# Side-chain replacements in an antibody Fv against an ArsR family regulator

The target was an ArsR family transcriptional regulator from Euryarchaeota, or possibly one domain of it: MYQRILKLLENEESPLSAETISEKTKESLMKTKSLLLRLQEEGKVESTKKDDIIVWQIKKKDDVEKKFEKMGR

The starting binder was an antibody Fv: VH: EVQLVESGGGLVQPGRSLRLSCTASGFTFSDSLMSWVRQAPGKGLEWVAEIEQDMDRIHTEYAESVKGRFTISRDDSKSIVYLQMNSLRTEDTALYYCTRTTDVMDPELQTFSFFMDVWGKGTTVTVSS VL: DIQMTQSPSSVSASVGDRVTITCRASQSILSLVNWYQQKPGKAPKLLIYAASNLQSGVPSRFSGSGSGTDFTLTISSLQPEDFASYFCQQVQSRPLTFGGGTKVEME

Folding the sequences together gives this model.
Amino acid sequence: MYQRILKLLENEESPLSAETISEKTKESLMKTKSLLLRLQEEGKVESTKKDDIIVWQIKKKDDVEKKFEKMGR
Amino acid sequence: EVQLVESGGGLVQPGRSLRLSCTASGFTFSDSLMSWVRQAPGKGLEWVAEIEQDMDRIHTEYAESVKGRFTISRDDSKSIVYLQMNSLRTEDTALYYCTRTTDVMDPELQTFSFFMDVWGKGTTVTVSS
Amino acid sequence: DIQMTQSPSSVSASVGDRVTITCRASQSILSLVNWYQQKPGKAPKLLIYAASNLQSGVPSRFSGSGSGTDFTLTISSLQPEDFASYFCQQVQSRPLTFGGGTKVEME
Repeated sequence: MYQRILKLLENEESPLSAETISEKTKESLMKTKSLLLRLQEEGKVESTKKDDIIVWQIKKKDDVEKKFEKMGR
Repeated sequence: EVQLVESGGGLVQPGRSLRLSCTASGFTFSDSLMSWVRQAPGKGLEWVAEIEQDMDRIHTEYAESVKGRFTISRDDSKSIVYLQMNSLRTEDTALYYCTRTTDVMDPELQTFSFFMDVWGKGTTVTVSS
Repeated sequence: DIQMTQSPSSVSASVGDRVTITCRASQSILSLVNWYQQKPGKAPKLLIYAASNLQSGVPSRFSGSGSGTDFTLTISSLQPEDFASYFCQQVQSRPLTFGGGTKVEME
């Protein structure tokens, strides 16, 4: 179930609302929201606010994480 | 050599209970969506129930005709799916198949297709007085 | 619930015939339909998923088409091993309903 959410978000480059994710993965909205919150806690997805709605996407490495990787050791 | 083997069918009176088992082999059971489908004698196929392990949660769905009477469960350590059938009725008489349901992402439609790509031979349940 | 109306309920055909079986969904299911073959005394076998995708190991004489509400399974040249029952299944929404079946039998 959560893997379908991740596959959908990886396939779609634009952030999606929980309602759209629910419809496309064929899961209830309540379960979808619960899973998205858990995936965010695990650092796999992130939410932002767009036009007064919450949208979700795969969490990308931030600039600090990218900078640490380039520094190497 | 992907295999599903059902057991536990039999002849029972209305109102009694049975527990079906489905033993899986040849694939990663813990990631699989498993289902029960039944076929009454001389009739078509009816989706009955499904179960999926997702992270640390179990997801189940039931046909309305069995909701409240049947319970699907799984033991991932043994690769077994169960169907507990309580308050059996004559209309529950059928051959019960265990199935593996696979999903695939359709990138164009941006949705998932589901299909039952592995079936067991079935186990017969007869509910008669 | 989405109902699948399958027709015909049976067809008599000879080896070499072209056989067409149809399913109609009570509402749009995009292309989210599967086709299964069931030989007497055996479990169903997946032939086609997502309307037109042929399952691995299934002969190319089988094909599927359609979208929306109307779907077809075609056997381009019937073989002796194709005498069986055929079922469509919608997977747009739960419950995942099957068509009533079509029995293809020897003329």

Binder residues are marked HC (heavy chain) or LC (light chain), and numbering runs sequentially along each chain rather than by an antibody scheme. All structures were computational predictions, and all outcomes came from scoring their interfaces, not from measurement.

The site combined helical surfaces of the target with its N-terminus and the loop around K26, and was rich in basic side chains. At the start, target R4 formed salt bridges with HC E52 and HC D103 and lay against HC F112 and HC F114. CDR-H2 also met target M1, Y2, K31, S34 and R38, while CDR-H3 extended over target K7, L8, N11, E12 and K24 to K26. LC Q92 and LC R94 hydrogen-bonded to target K26.

## Trial 1: HC M55→Y

Replacing HC M55 in CDR-H2 with tyrosine left predicted binding essentially unchanged. Methionine had rested against target Y2 and R38. Tyrosine kept those contacts, reached target L35 and L39, and hydrogen-bonded to E42. Elsewhere, HC H59 lost its hydrogen bond to target K31, and HC E61 came near the similarly charged target E27, which may have offset the gains. The starting design remained the running best.

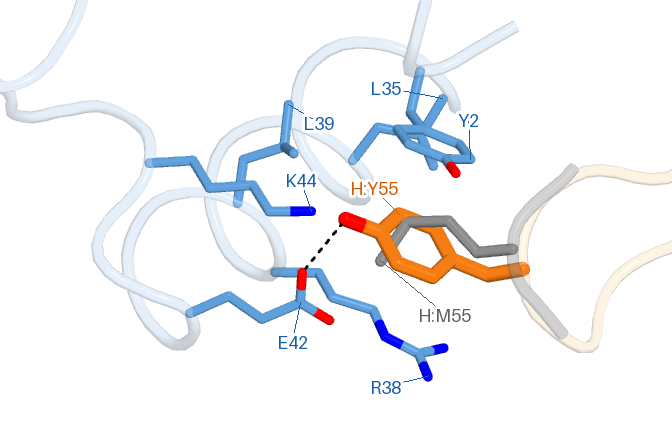
HC M55→Y with target Y2, L35, R38, L39, E42 and K44, showing the old side chain in gray, the new in orange and target residues in blue. Here and below, any dashes link polar atoms that lie close in one sampled model; some don't hold up in repeat predictions, and the text doesn't count them.

## Trial 2: HC L33→V

With HC L33→V in CDR-H1, predicted binding was about the same. Leucine had made no consistent contact, and the shorter valine only grazed target R4. The hydrogen bond between HC H59 and target K31 disappeared at little apparent cost. Leucine was retained.

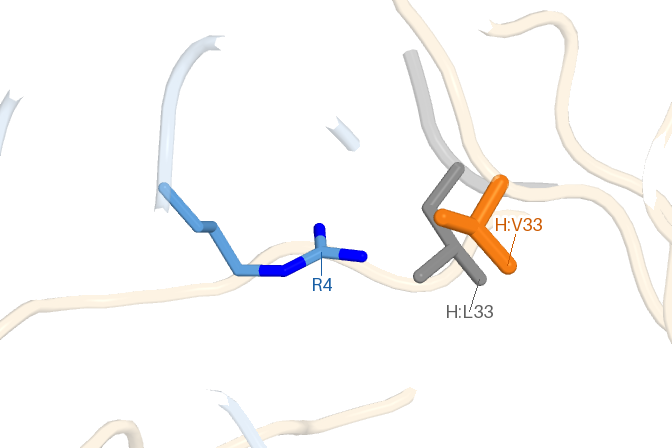
HC L33→V beside target R4.

## Trial 3: HC F114→E

HC F114→E in CDR-H3 was predicted to impair binding. Phenylalanine had lain against target R4 and K26, whose long aliphatic stems can cushion a ring. Although glutamate complemented their charge, the variant could not be placed reliably and was dropped. Nonpolar surface probably mattered more here than charge.

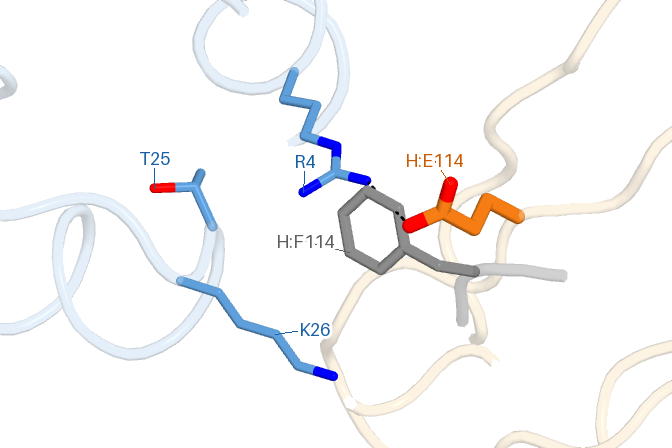
HC F114→E with target R4, T25 and K26.

## Trial 4: HC R57→I

Predicted binding was stronger after HC R57→I in CDR-H2. Arginine had hydrogen-bonded to target S34 but held its positive charge near target R38. Isoleucine instead nestled against S34 and L35 on that helix, plausibly relieving repulsion while adding hydrophobic contact. HC H59 also gained a hydrogen bond to target E27, and HC M105 reached target K7. This variant became the running best.

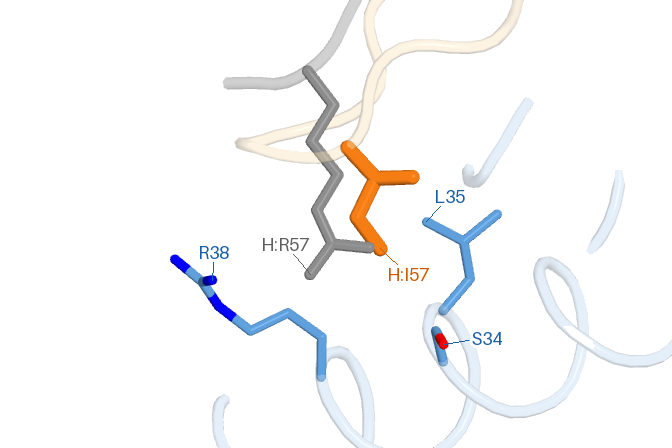
HC R57→I with target S34, L35 and R38.

## Trial 5: HC D103→G

HC D103→G in CDR-H3 was predicted to diminish binding sharply. Aspartate had sat against target R4 in a salt bridge, and the glycine variant yielded no dependable bound arrangement. Losing the carboxylate was a likely cause, perhaps compounded by a more flexible loop. Aspartate stayed.

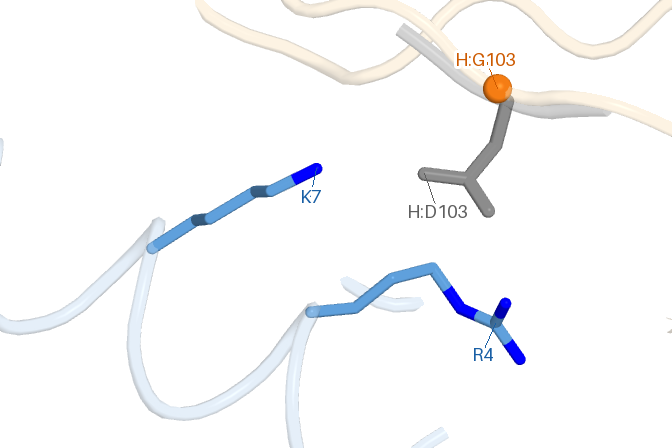
HC D103→G, laid onto the earlier design's pose, with target R4 and K7.

## Trial 6: HC F112→I

Predicted binding was weaker with HC F112→I in CDR-H3. The ring had fitted among target R4, K7, L8 and T25, whereas the variant's placement was uncertain. Isoleucine is hydrophobic but smaller and branched, so it presumably could not span the same surface. It was not kept.

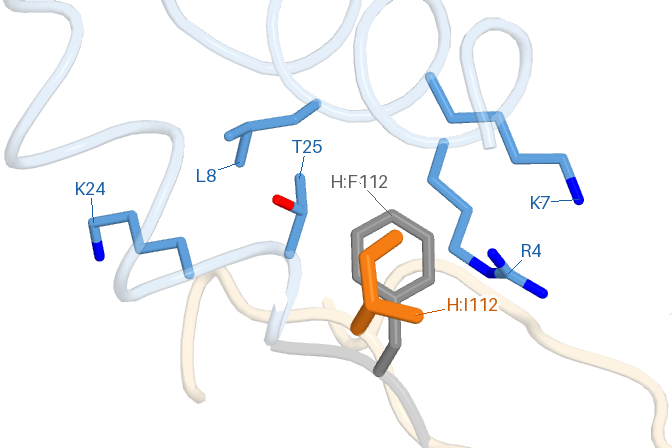
HC F112→I with target R4, K7, L8, K24 and T25.

## Trial 7: HC D54→I

HC D54→I in CDR-H2 reduced predicted binding and was set aside. Aspartate had touched target M1 and Y2 and hydrogen-bonded to their backbone. An isoleucine side chain cannot make such bonds, which may explain why no trustworthy complex emerged.

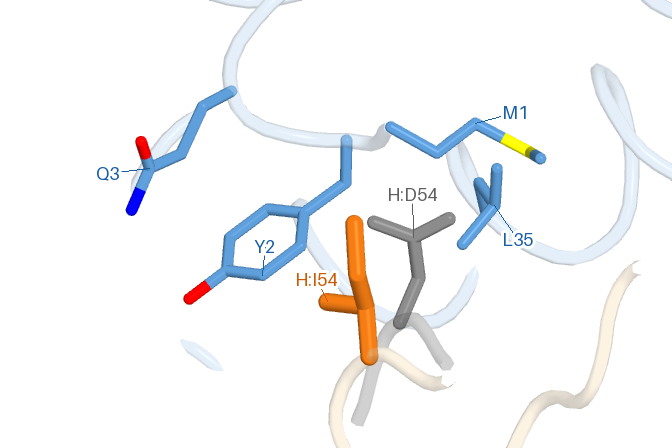
HC D54→I with target M1, Y2, Q3 and L35.

## Trial 8: HC L33→V

Retested alongside HC I57, HC L33→V again made no appreciable difference to predicted binding. Valine brushed target R4 where leucine had lacked a stable partner, and HC H59 lost its packing against target E27. The position appeared peripheral, and the running best stood.

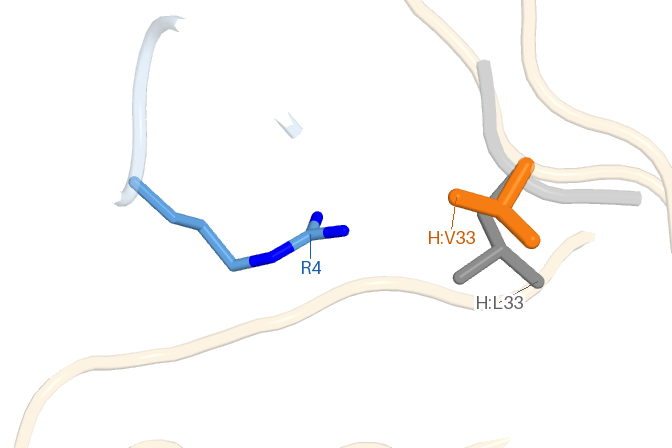
HC L33→V next to target R4.

## Trial 9: HC E52→I

Predicted binding was far weaker after HC E52→I in CDR-H2. Glutamate had linked neighbouring parts of the site, hydrogen-bonding to the backbone of target M1 while forming a salt bridge with R4. Isoleucine could do neither, a probable reason that the variant had no well-defined position on the target. It was discarded.

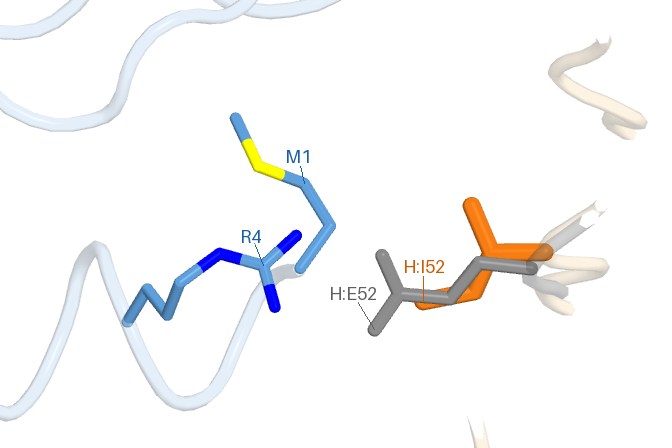
HC E52→I, laid onto the earlier design's pose, with target M1 and R4.

## Trial 10: HC Q110→F

HC Q110→F in CDR-H3 left predicted binding roughly level. Glutamine had hydrogen-bonded to target E12 and touched K24. Phenylalanine gave up the bond but spread across target L8, E12, L16 and K24. The added packing seemingly just balanced the polar loss, and glutamine was retained.

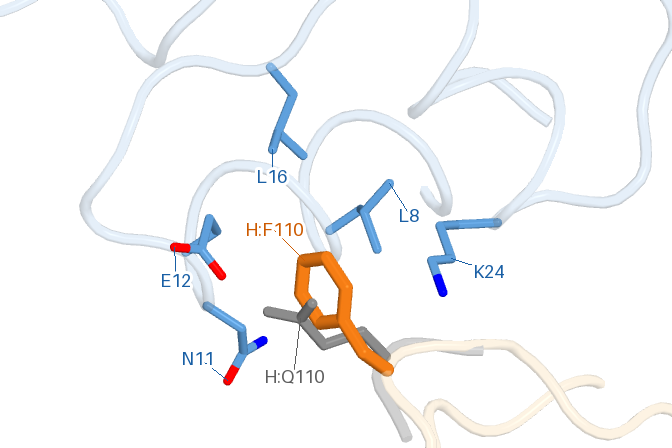
HC Q110→F with target L8, N11, E12, L16 and K24.

## Trial 11: HC D103→E

HC D103→E was predicted to impair binding severely. Glutamate preserved the charge with which aspartate had engaged target R4, yet the complex could no longer be modelled with confidence. Charge alone was evidently insufficient, perhaps because the extra methylene displaced the carboxylate. The replacement was dropped.

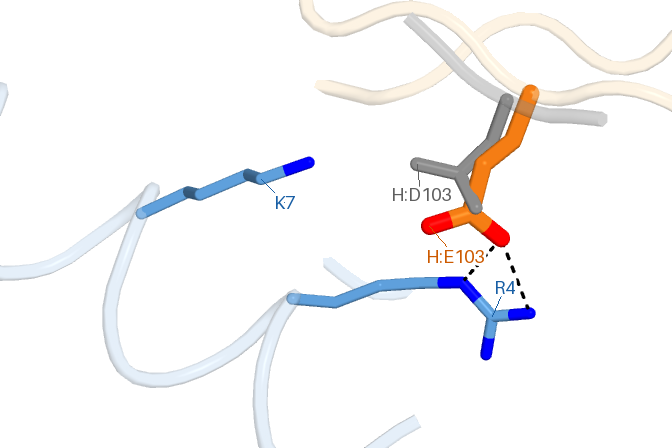
HC D103→E with target R4 and K7.

## Trial 12: HC F112→E

With HC F112→E, predicted binding was greatly reduced. A carboxylate replaced the ring amid target R4, K7, L8 and T25, and no reliable binding mode was found. The nearby positive charges probably could not repay the lost packing and the cost of partly burying an acid. Phenylalanine stayed.

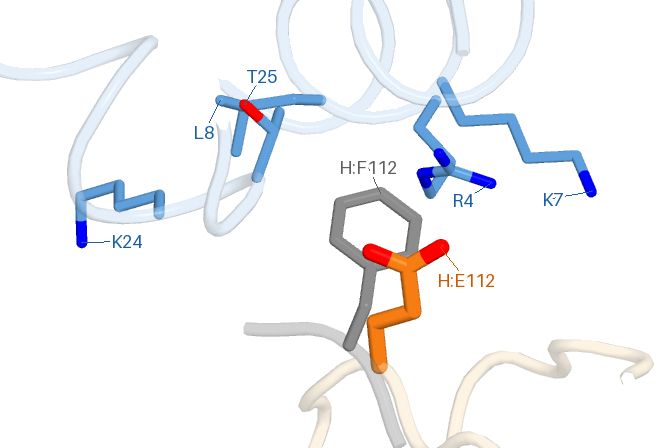
HC F112→E, laid onto the earlier design's pose, with target R4, K7, L8, K24 and T25.

## Trial 13: HC D103→Q

HC D103→Q was predicted to diminish binding and was not kept. Glutamine still touched target R4, but a hydrogen bond replaced the salt bridge, and the positive LC R94 now lay near that arginine. HC H59 lost its hold on target E27, and HC I57 exchanged contact with target S34 for R38. Together, the replacements at HC position 103 suggested a need for both aspartate's charge and its length. The contacts did not explain why glutamine cost less than glutamate.

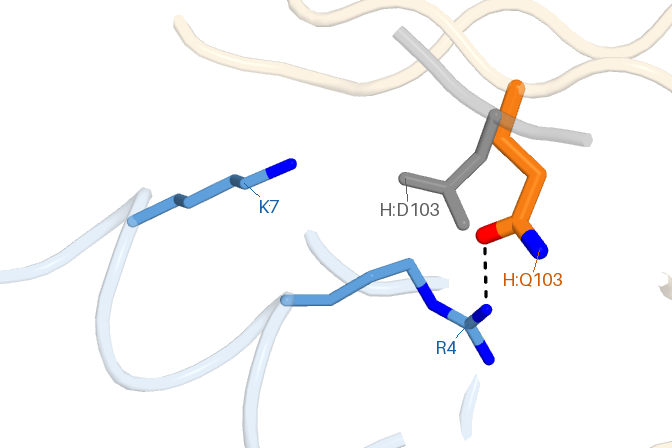
HC D103→Q with target R4 and K7.

## Trial 14: HC M55→Y

Now combined with HC I57, HC M55→Y was predicted to boost binding greatly. Where methionine had touched target Y2 and R38, tyrosine lay along L35, R38 and E42 and hydrogen-bonded to E42. HC D103 gained a salt bridge with target K7 and HC Q110 reached target L8, although HC F114 lost contact with target K26.

Only HC position 57 distinguished this variant from that of trial 1, so tyrosine's benefit depended on that neighbour. Tyrosine and isoleucine may have formed a continuous nonpolar surface over target L35. The pair was carried forward in the new running best.

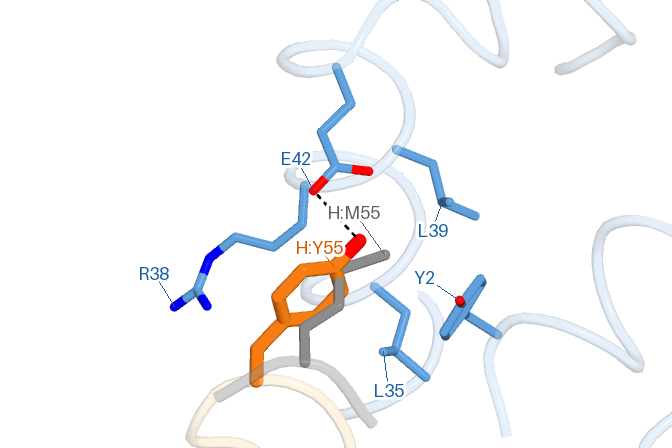
HC M55→Y with target Y2, L35, R38, L39 and E42.

## Trial 15: HC I57→N

Predicted binding was much weaker with HC I57→N. Isoleucine had covered target K31, S34 and L35, whereas asparagine made no lasting contact. Farther away, CDR-H3 lost contacts with target K7, L8 and N11, and gains by HC Y55 and HC T111 did not compensate. Since neutral asparagine also avoided repelling target R38, isoleucine's value probably included its hydrophobic packing. Isoleucine was retained.

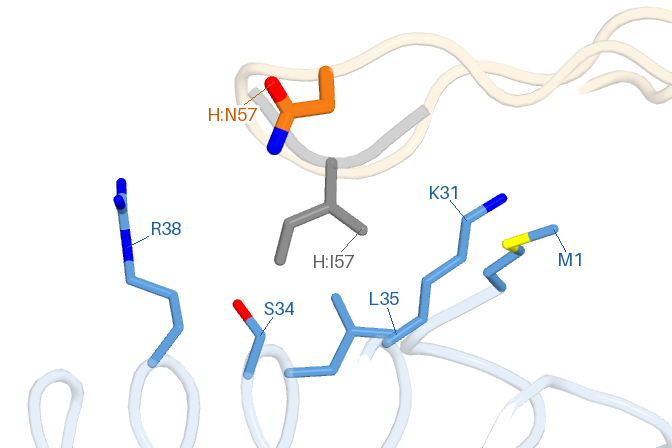
HC I57→N with target M1, K31, S34, L35 and R38.

## Trial 16: HC M105→Y

HC M105→Y in CDR-H3 was predicted to improve binding. Tyrosine preserved methionine's contacts with target K7, L8 and N11 and added a hydrogen bond to E12, while HC T111 regained one to the backbone of target K24. These gains apparently outweighed the loss of the HC D103 salt bridge to target K7, the HC P107 backbone bond to target N11 and the HC Q110 contact with target L8. The variant became the running best.

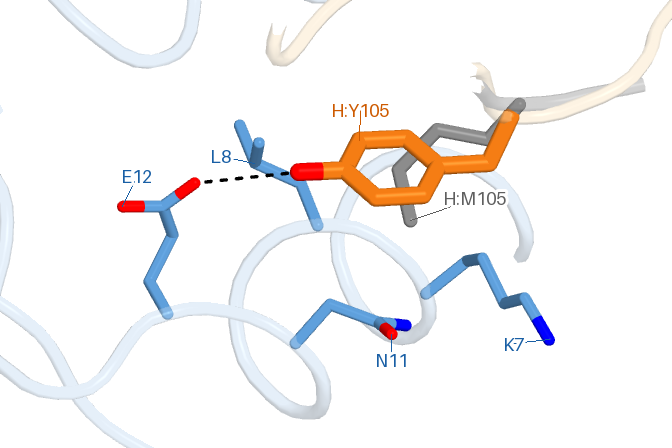
HC M105→Y with target K7, L8, N11 and E12.

## Trial 17: HC F112→W

HC F112→W reduced predicted binding drastically and was discarded. Phenylalanine had occupied the space among target R4, K7, L8 and T25, but the tryptophan variant could not be positioned with any certainty. Its larger ring may have been too bulky, consistent with a space that selected for shape as well as hydrophobicity.

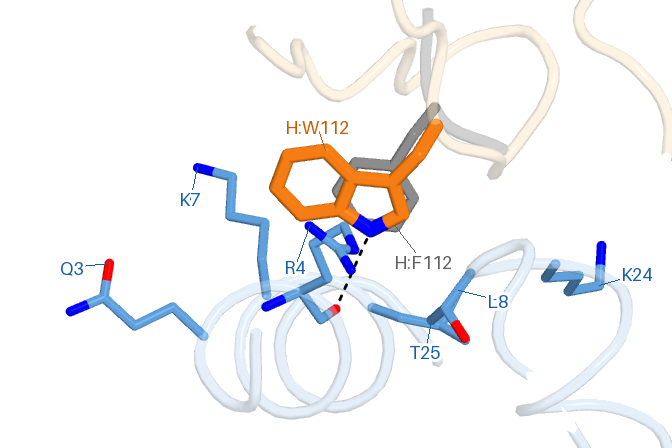
HC F112→W with target Q3, R4, K7, L8, K24 and T25.

## The design with HC M55→Y, R57→I and M105→Y

The overall best design came from trial 16, and its predicted binding was far stronger than that of the start, with a confidently modelled interface.

Its sequence was: VH: EVQLVESGGGLVQPGRSLRLSCTASGFTFSDSLMSWVRQAPGKGLEWVAEIEQDYDIIHTEYAESVKGRFTISRDDSKSIVYLQMNSLRTEDTALYYCTRTTDVYDPELQTFSFFMDVWGKGTTVTVSS VL: DIQMTQSPSSVSASVGDRVTITCRASQSILSLVNWYQQKPGKAPKLLIYAASNLQSGVPSRFSGSGSGTDFTLTISSLQPEDFASYFCQQVQSRPLTFGGGTKVEME

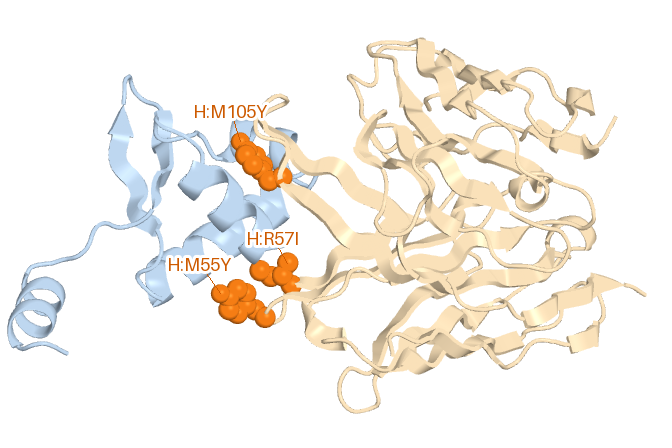
The whole final complex, with the target in pale blue, the binder in pale orange and the side chains that differ from the start as orange spheres.

## What the predictions favored

The predictions favored a closely fitted group of acids and rings around target R4 and the N-terminus: glutamate at HC 52, aspartate at HC 54 and HC 103, and phenylalanine at HC 112 and HC 114. Supporting bonds linked HC D56 to target R38, HC H59 to target E27, and LC Q92 and LC R94 to target K26, although those positions were not varied.

Around this core, they favored hydrophobic isoleucine at HC 57 against target L35, and tyrosines at HC 55 and HC 105 that covered helical surface while hydrogen-bonding to target E42 and E12, respectively. HC Y55 helped only once HC I57 was present, and the replacements at HC 33 and HC 110 mattered little.

They disfavored arginine or asparagine at HC 57, isoleucine in place of HC E52 or HC D54, and every tested departure from HC D103 or HC F112, however conservative. Despite the site's positive charge, they also disfavored glutamate in place of either phenylalanine beside target R4.